# A minibinder for an alphaproteobacterial antibiotic biosynthesis monooxygenase

Target, an antibiotic biosynthesis monooxygenase from Alphaproteobacteria: MSGLVITVDFTIKPGCMSAFRQLMDANAIASCRDEPGCRRFDVLVPADDADRIFLYEIYDDRAAFEAHLKSPHFIRFDRDSADLVLDKRVAQFTLACEGSRT

Starting binder, 94 residues: MKPEELVKEYAKFFKENMESRNYGLAFRDFKKILEKEGASEEILKKLAVIQGFLYALIAGDKEAIEIELEKIEKELGVSKEKFKEILKKAKLLQ

The site combines a helical stretch of the target, from F65 to D83, with loop residue V85 and the strand around K88. Binder R21, in a loop, lies against target F65 and L69 and makes a backbone hydrogen bond to K88.

On the binder's second helix, Y23 rests on target F74 and D78, the G24 backbone hydrogen-bonds to target D78, L25 meets target A82, V85 and K88, and R28 hydrogen-bonds to the target backbone at A82 and V85. From the third helix, Y55 contacts target I75, D78 and R79.

All structures and outcomes here are computed rather than measured, and real binding may differ.

## Step 1: Y23N + A59F

According to the structural model, Y23N + A59F greatly decreases binding to the target. The variant cannot be placed reliably, so any explanation is an inference. Asparagine lacks the ring that binder Y23 lays against target F74 and D78, while phenylalanine may crowd target K70 and I75, which A59 on the binder's third helix only grazes.

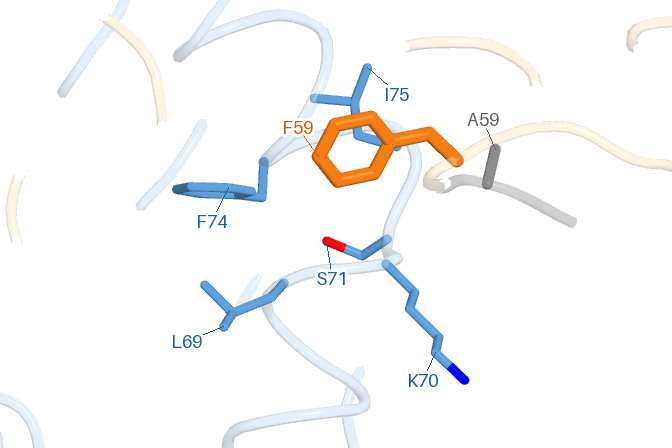
A59F laid onto the earlier pose near target K70, F74 and I75, with the old side chain gray, the new one orange and target residues blue. The close-ups each come from a single predicted structure, whose polar contacts are dashed; the text counts only contacts that most of the models share.

## Step 2: R21L

Predicted affinity with R21L is improved. Leucine keeps the loop's packing against target F65 and L69 and its backbone hydrogen bond to K88, but no longer puts a positive charge beside that lysine. Less repulsion and a better match to the nonpolar patch plausibly explain the gain, although binder Y55 loses its packing against target D78. This becomes the best design so far.

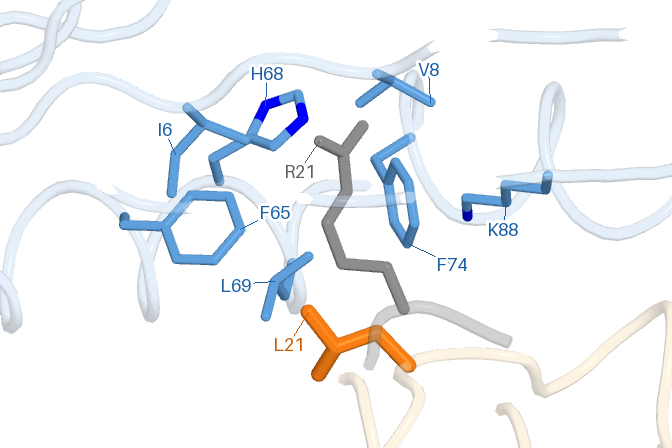
R21L beside target F65, L69 and K88.

## Step 3: Y23R + I58R

The predicted consequence of Y23R + I58R is much weaker binding. No dependable complex emerges. The binder gives up its aromatic contact with target F74, and I58, which lightly touches target L69, K70 and I75 from the third helix, becomes a charge that the lysine may repel. Either change could be responsible.

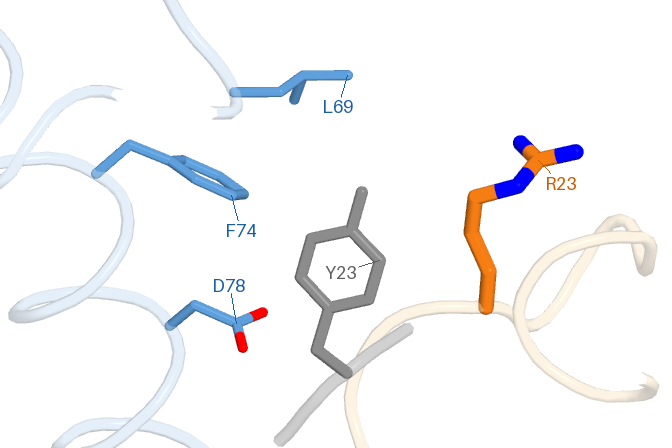
Y23R overlaid on the earlier pose, with target L69, F74 and D78.

## Step 4: Y23R + A59E

If Y23R + A59E is made, binding is expected to be far poorer. On paper, the arginine could pair with target D78 and the glutamate with target K70, yet the model finds no convincing arrangement. Possible charge pairs seem not to repay the loss of the binder's Y23 ring, its small A59, or both.

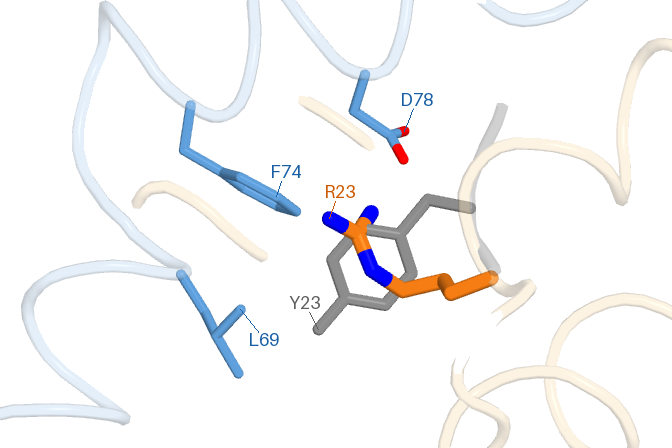
Y23R set onto the earlier pose near target L69, F74 and D78.

## Step 5: R28E

The R28E variant's computed affinity sinks far below that of the best design so far. Binder R28 sits near the like charge of target K13, so a reversal might look helpful, but the binder's placement becomes uncertain. The likely cause is that glutamate cannot donate the hydrogen bonds that arginine gives to the target backbone at A82 and V85.

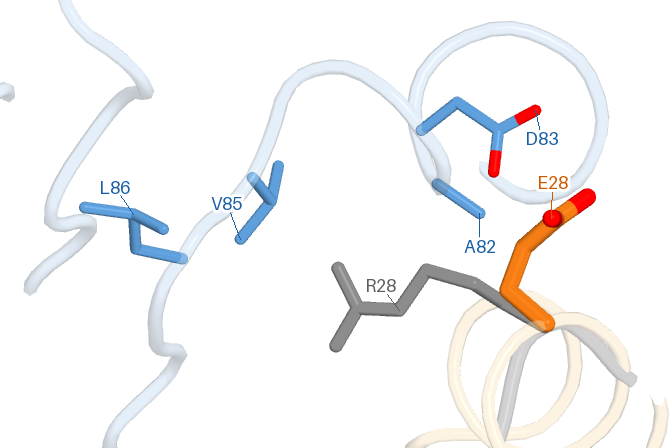
R28E superimposed on the earlier pose, with target A82, D83, V85 and L86.

## Step 6: G24Y + L25I

Swapping in G24Y + L25I is predicted to leave a much weaker binder, with no settled position on the target. Binder G24 brings its backbone close enough to hydrogen-bond to target D78, an approach that tyrosine could block. Isoleucine branches nearer the backbone than leucine and may also fit less well against target A82 and K88.

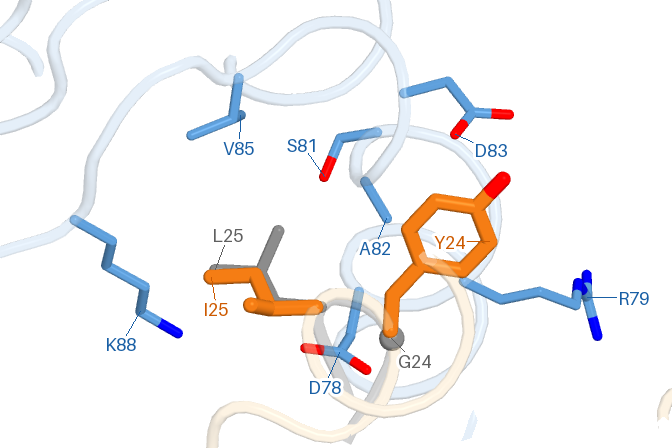
G24Y + L25I laid onto the earlier pose near target D78, A82, V85 and K88.

## Step 7: L25N

According to the model, L25N sharply decreases binding. Binder L25 rests against target A82 and K88, and with asparagine there the complex is no longer well defined. A shorter, polar side chain is probably a poor partner for alanine's methyl group and lysine's hydrocarbon stem.

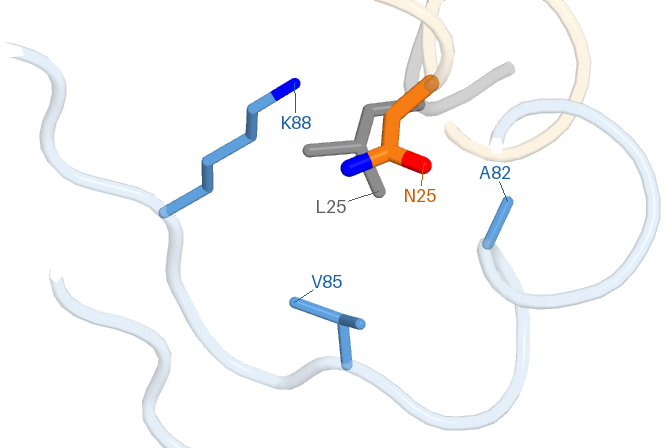
L25N overlaid on the earlier pose beside target A82, V85 and K88.

## Step 8: N22G + L25E

Predicted affinity with N22G + L25E is severely compromised, and the new contacts cannot be trusted. Glutamate puts a charge where leucine packs, and nearby target K88 apparently offers no rescue. Binder N22 only brushes that lysine, but glycine in its place could loosen the loop.

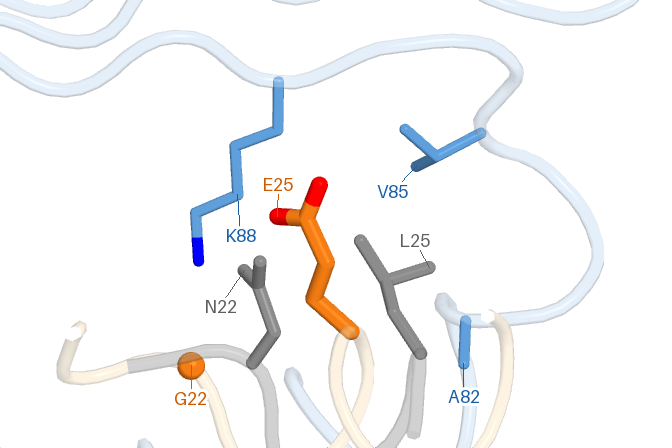
N22G + L25E with target A82, V85 and K88.

## Step 9: Y55F + I58Y

The modelled consequence of Y55F + I58Y is greatly weakened binding, without a reliable bound structure. Binder Y55 hydrogen-bonds to target D78 and the backbone of R79, and phenylalanine lacks the hydroxyl for this. Tyrosine at binder position 58 also adds bulk near target L69 and I75, so the two effects cannot be separated.

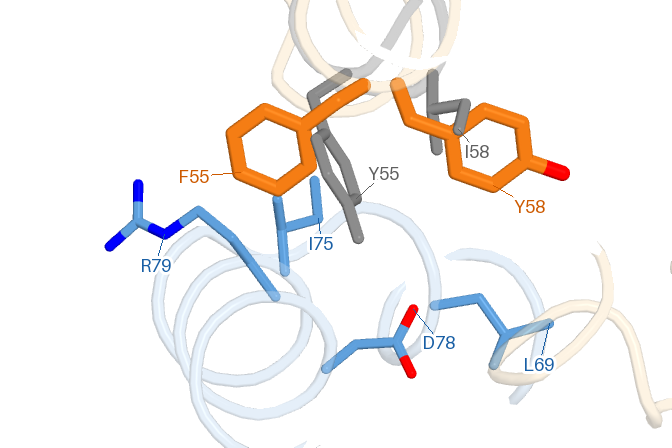
Y55F + I58Y with target L69, I75, D78 and R79.

## Step 10: L25F

If L25F is made, binding is expected to be poorer. Phenylalanine keeps the packing against target A82 and K88 and also reaches V85, while binder R28 is no longer close to target K13. These contacts do not explain the loss. The flat ring may simply suit this surface less well than leucine.

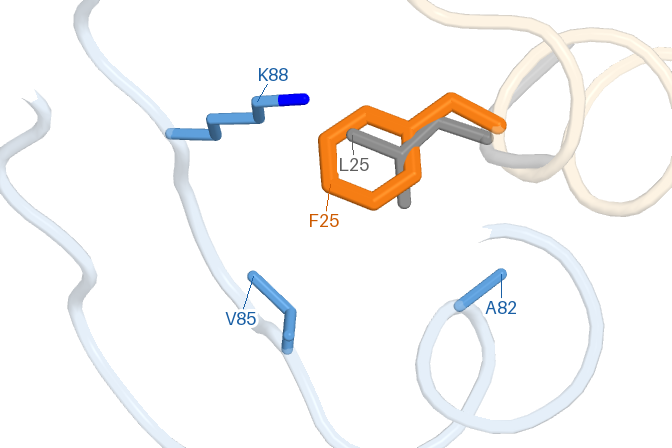
L25F beside target A82, V85 and K88.

## Step 11: R28M

The R28M variant's predicted affinity falls far below that of the best design so far. Methionine is long, flexible and free of any repulsion from target K13, yet no clear binding mode remains. Like glutamate, it cannot donate hydrogen bonds to the target backbone at A82 and V85, which points to those bonds as arginine's main contribution.

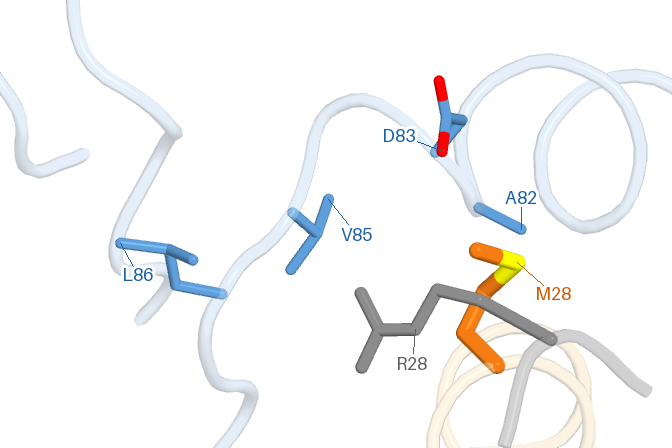
R28M near target A82, D83, V85 and L86.

## Step 12: I58W

Swapping in I58W leaves a weaker binder in the model. Tryptophan turns a glancing contact into packing against target L69 and a hydrogen bond to its backbone. However, binder Y55 loses its hydrogen bond to the backbone of target R79, suggesting that the large ring gains contacts at the expense of a more useful one.

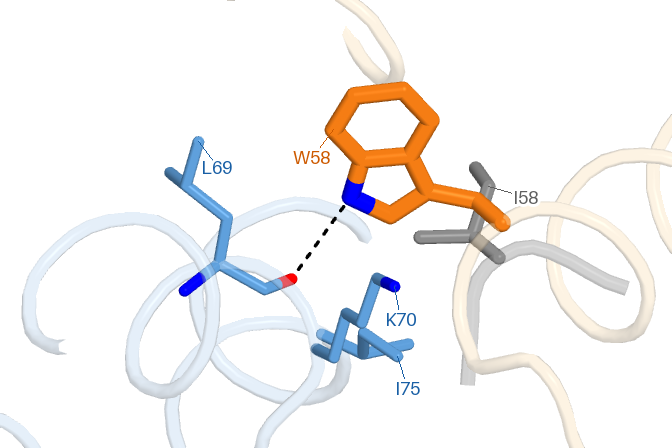
I58W with target L69, K70 and I75.

## Step 13: S20H

According to the structural model, S20H increases binding. Serine, on the binder's first helix, has no steady contact with the target, whereas histidine just reaches target K88 and V90. So light a touch explains little, though it may extend coverage of the strand. S20H joins R21L in the best design so far.

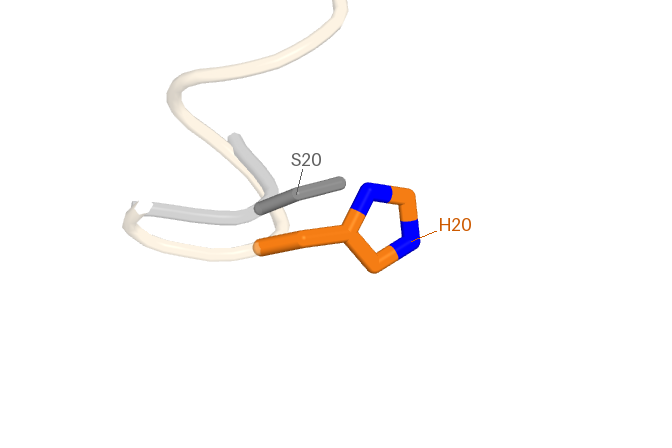
S20H, with no target residue close enough to be drawn.

## Step 14: L25S

Computed affinity with L25S is badly compromised, and the model cannot settle on a complex. In the best design so far, binder L25 covers target A82, V85 and K88. Serine is small and polar and, like asparagine, probably leaves that surface poorly filled.

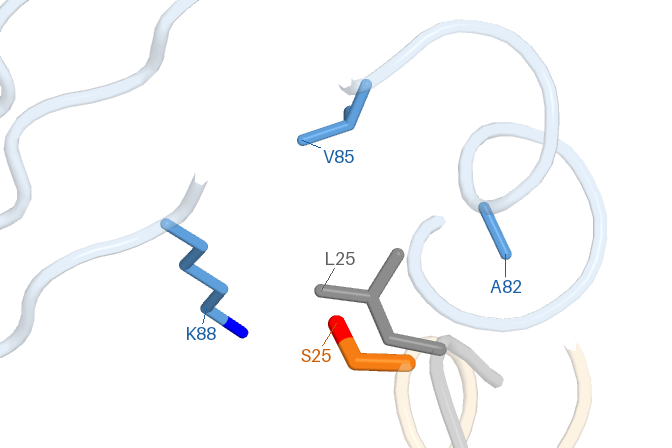
L25S near target A82, V85 and K88.

## Step 15: L25F + A59V

The predicted consequence of L25F + A59V is much weaker binding. Phenylalanine keeps leucine's partners, valine and binder Y23 gain packing against target I75, and binder I58 gains it against target K70. Meanwhile, binder L21 loses its backbone hydrogen bond to target K88. The added bulk may shift the binder enough to break that bond. L25F is already unfavorable in step 10, but on a different background, so valine's share is uncertain.

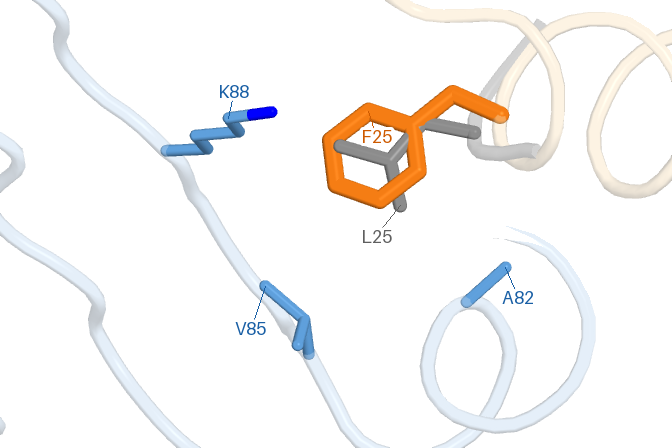
L25F with target A82, V85 and K88.

## Step 16: Y23H + G24H

If Y23H + G24H is made, binding is predicted to be far poorer, and the binder's orientation is left in doubt. Histidine at binder position 23 offers target F74 a smaller, more polar ring. At position 24 it adds a side chain where the backbone approaches target D78. Either could unsettle the start of the second helix.

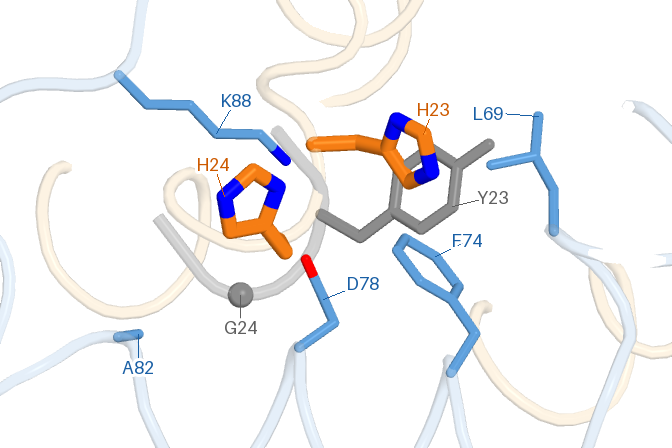
Y23H + G24H laid onto the earlier pose near target F74, D78 and A82.

## Step 17: A59D

The A59D variant's modelled affinity drops far below that of the best design so far. Binder A59 only skims target K70 and I75, yet aspartate leaves no credible complex. Holding a carboxylate against the nonpolar isoleucine may cost more than any attraction to the lysine returns.

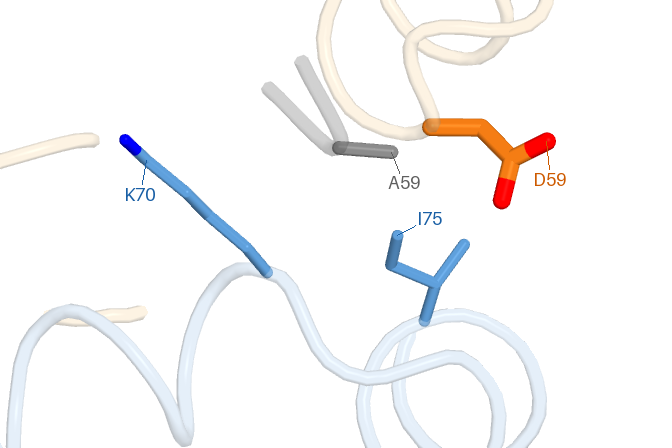
A59D beside target K70 and I75.

## Step 18: N22Y + A59S

Swapping in N22Y + A59S is predicted to give a stronger binder. Where binder N22 hardly meets target K88, tyrosine lies against it and hydrogen-bonds to its backbone and to target D87. Serine keeps alanine's light contact with target K70 and I75, and binder Y55 regains packing against target D78. The contacts suggest tyrosine matters more, but neither change is tested alone. Both are carried forward.

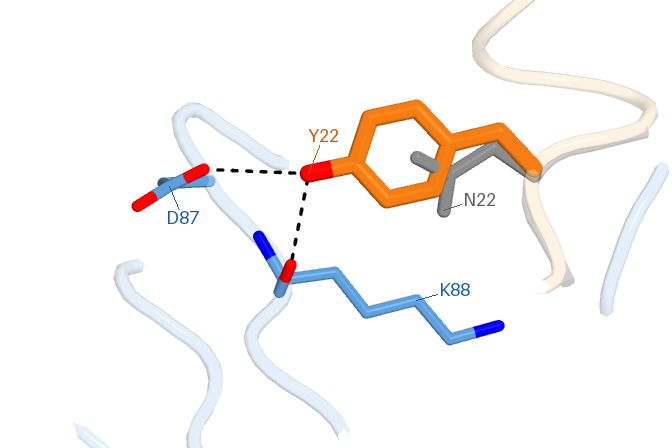
N22Y with target D87 and K88.

## Step 19: R28F

According to the model, R28F greatly decreases binding, leaving no trustworthy placement. Phenylalanine supplies bulk but no side-chain donor for the target backbone at A82 and V85. It shares that lack with glutamate and methionine, which probably explains why all three fare alike. Binder R28 stays.

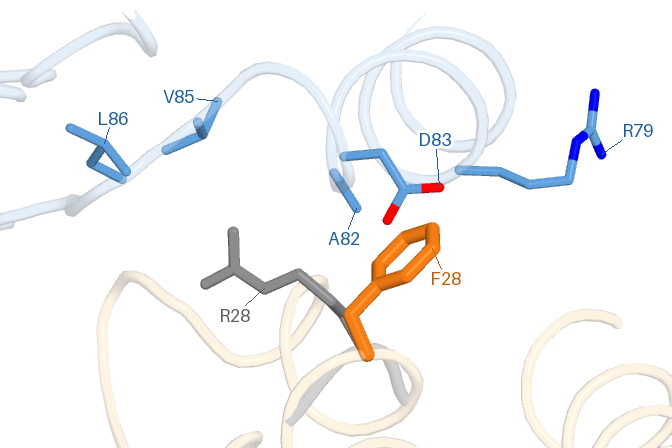
R28F overlaid on the earlier pose near target A82, D83 and V85.

## The final design

The best design overall comes from step 18 and carries S20H + R21L + N22Y + A59S: MKPEELVKEYAKFFKENMEHLYYGLAFRDFKKILEKEGASEEILKKLAVIQGFLYALISGDKEAIEIELEKIEKELGVSKEKFKEILKKAKLLQ

Its predicted binding is far better than that of the starting binder, and its interface is modelled with confidence.

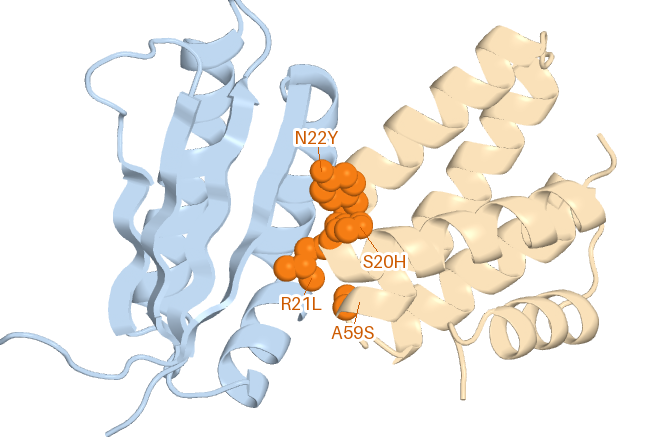
The whole final complex, with the target pale blue, the binder pale orange and side chains that differ from the start as orange spheres.

## What this target wants from a binder

Along the target strand, the predictions favor a nonpolar leucine over arginine at binder position 21. In the final complex it meets target F65 and V90 and keeps the backbone hydrogen bond to K88. They also favor histidine at binder position 20 and, tested together with S59, a tyrosine at 22 that engages target D87 and K88.

On the second helix, the clearest preferences are leucine at 25, against target A82, V85 and K88, and arginine at 28, donating hydrogen bonds to the target backbone. Polar residues at binder position 25 fare very poorly, and even phenylalanine falls short. Around target F74 to R79, the predictions favor keeping the binder's aromatic Y23, tiny G24 and hydroxyl-bearing Y55, although this evidence comes only from paired changes.

At the edge of the interface, they favor modest side chains, with isoleucine at binder position 58 and serine or alanine at 59. They argue against aspartate at 59, and against bulk that adds packing while costing an existing hydrogen bond.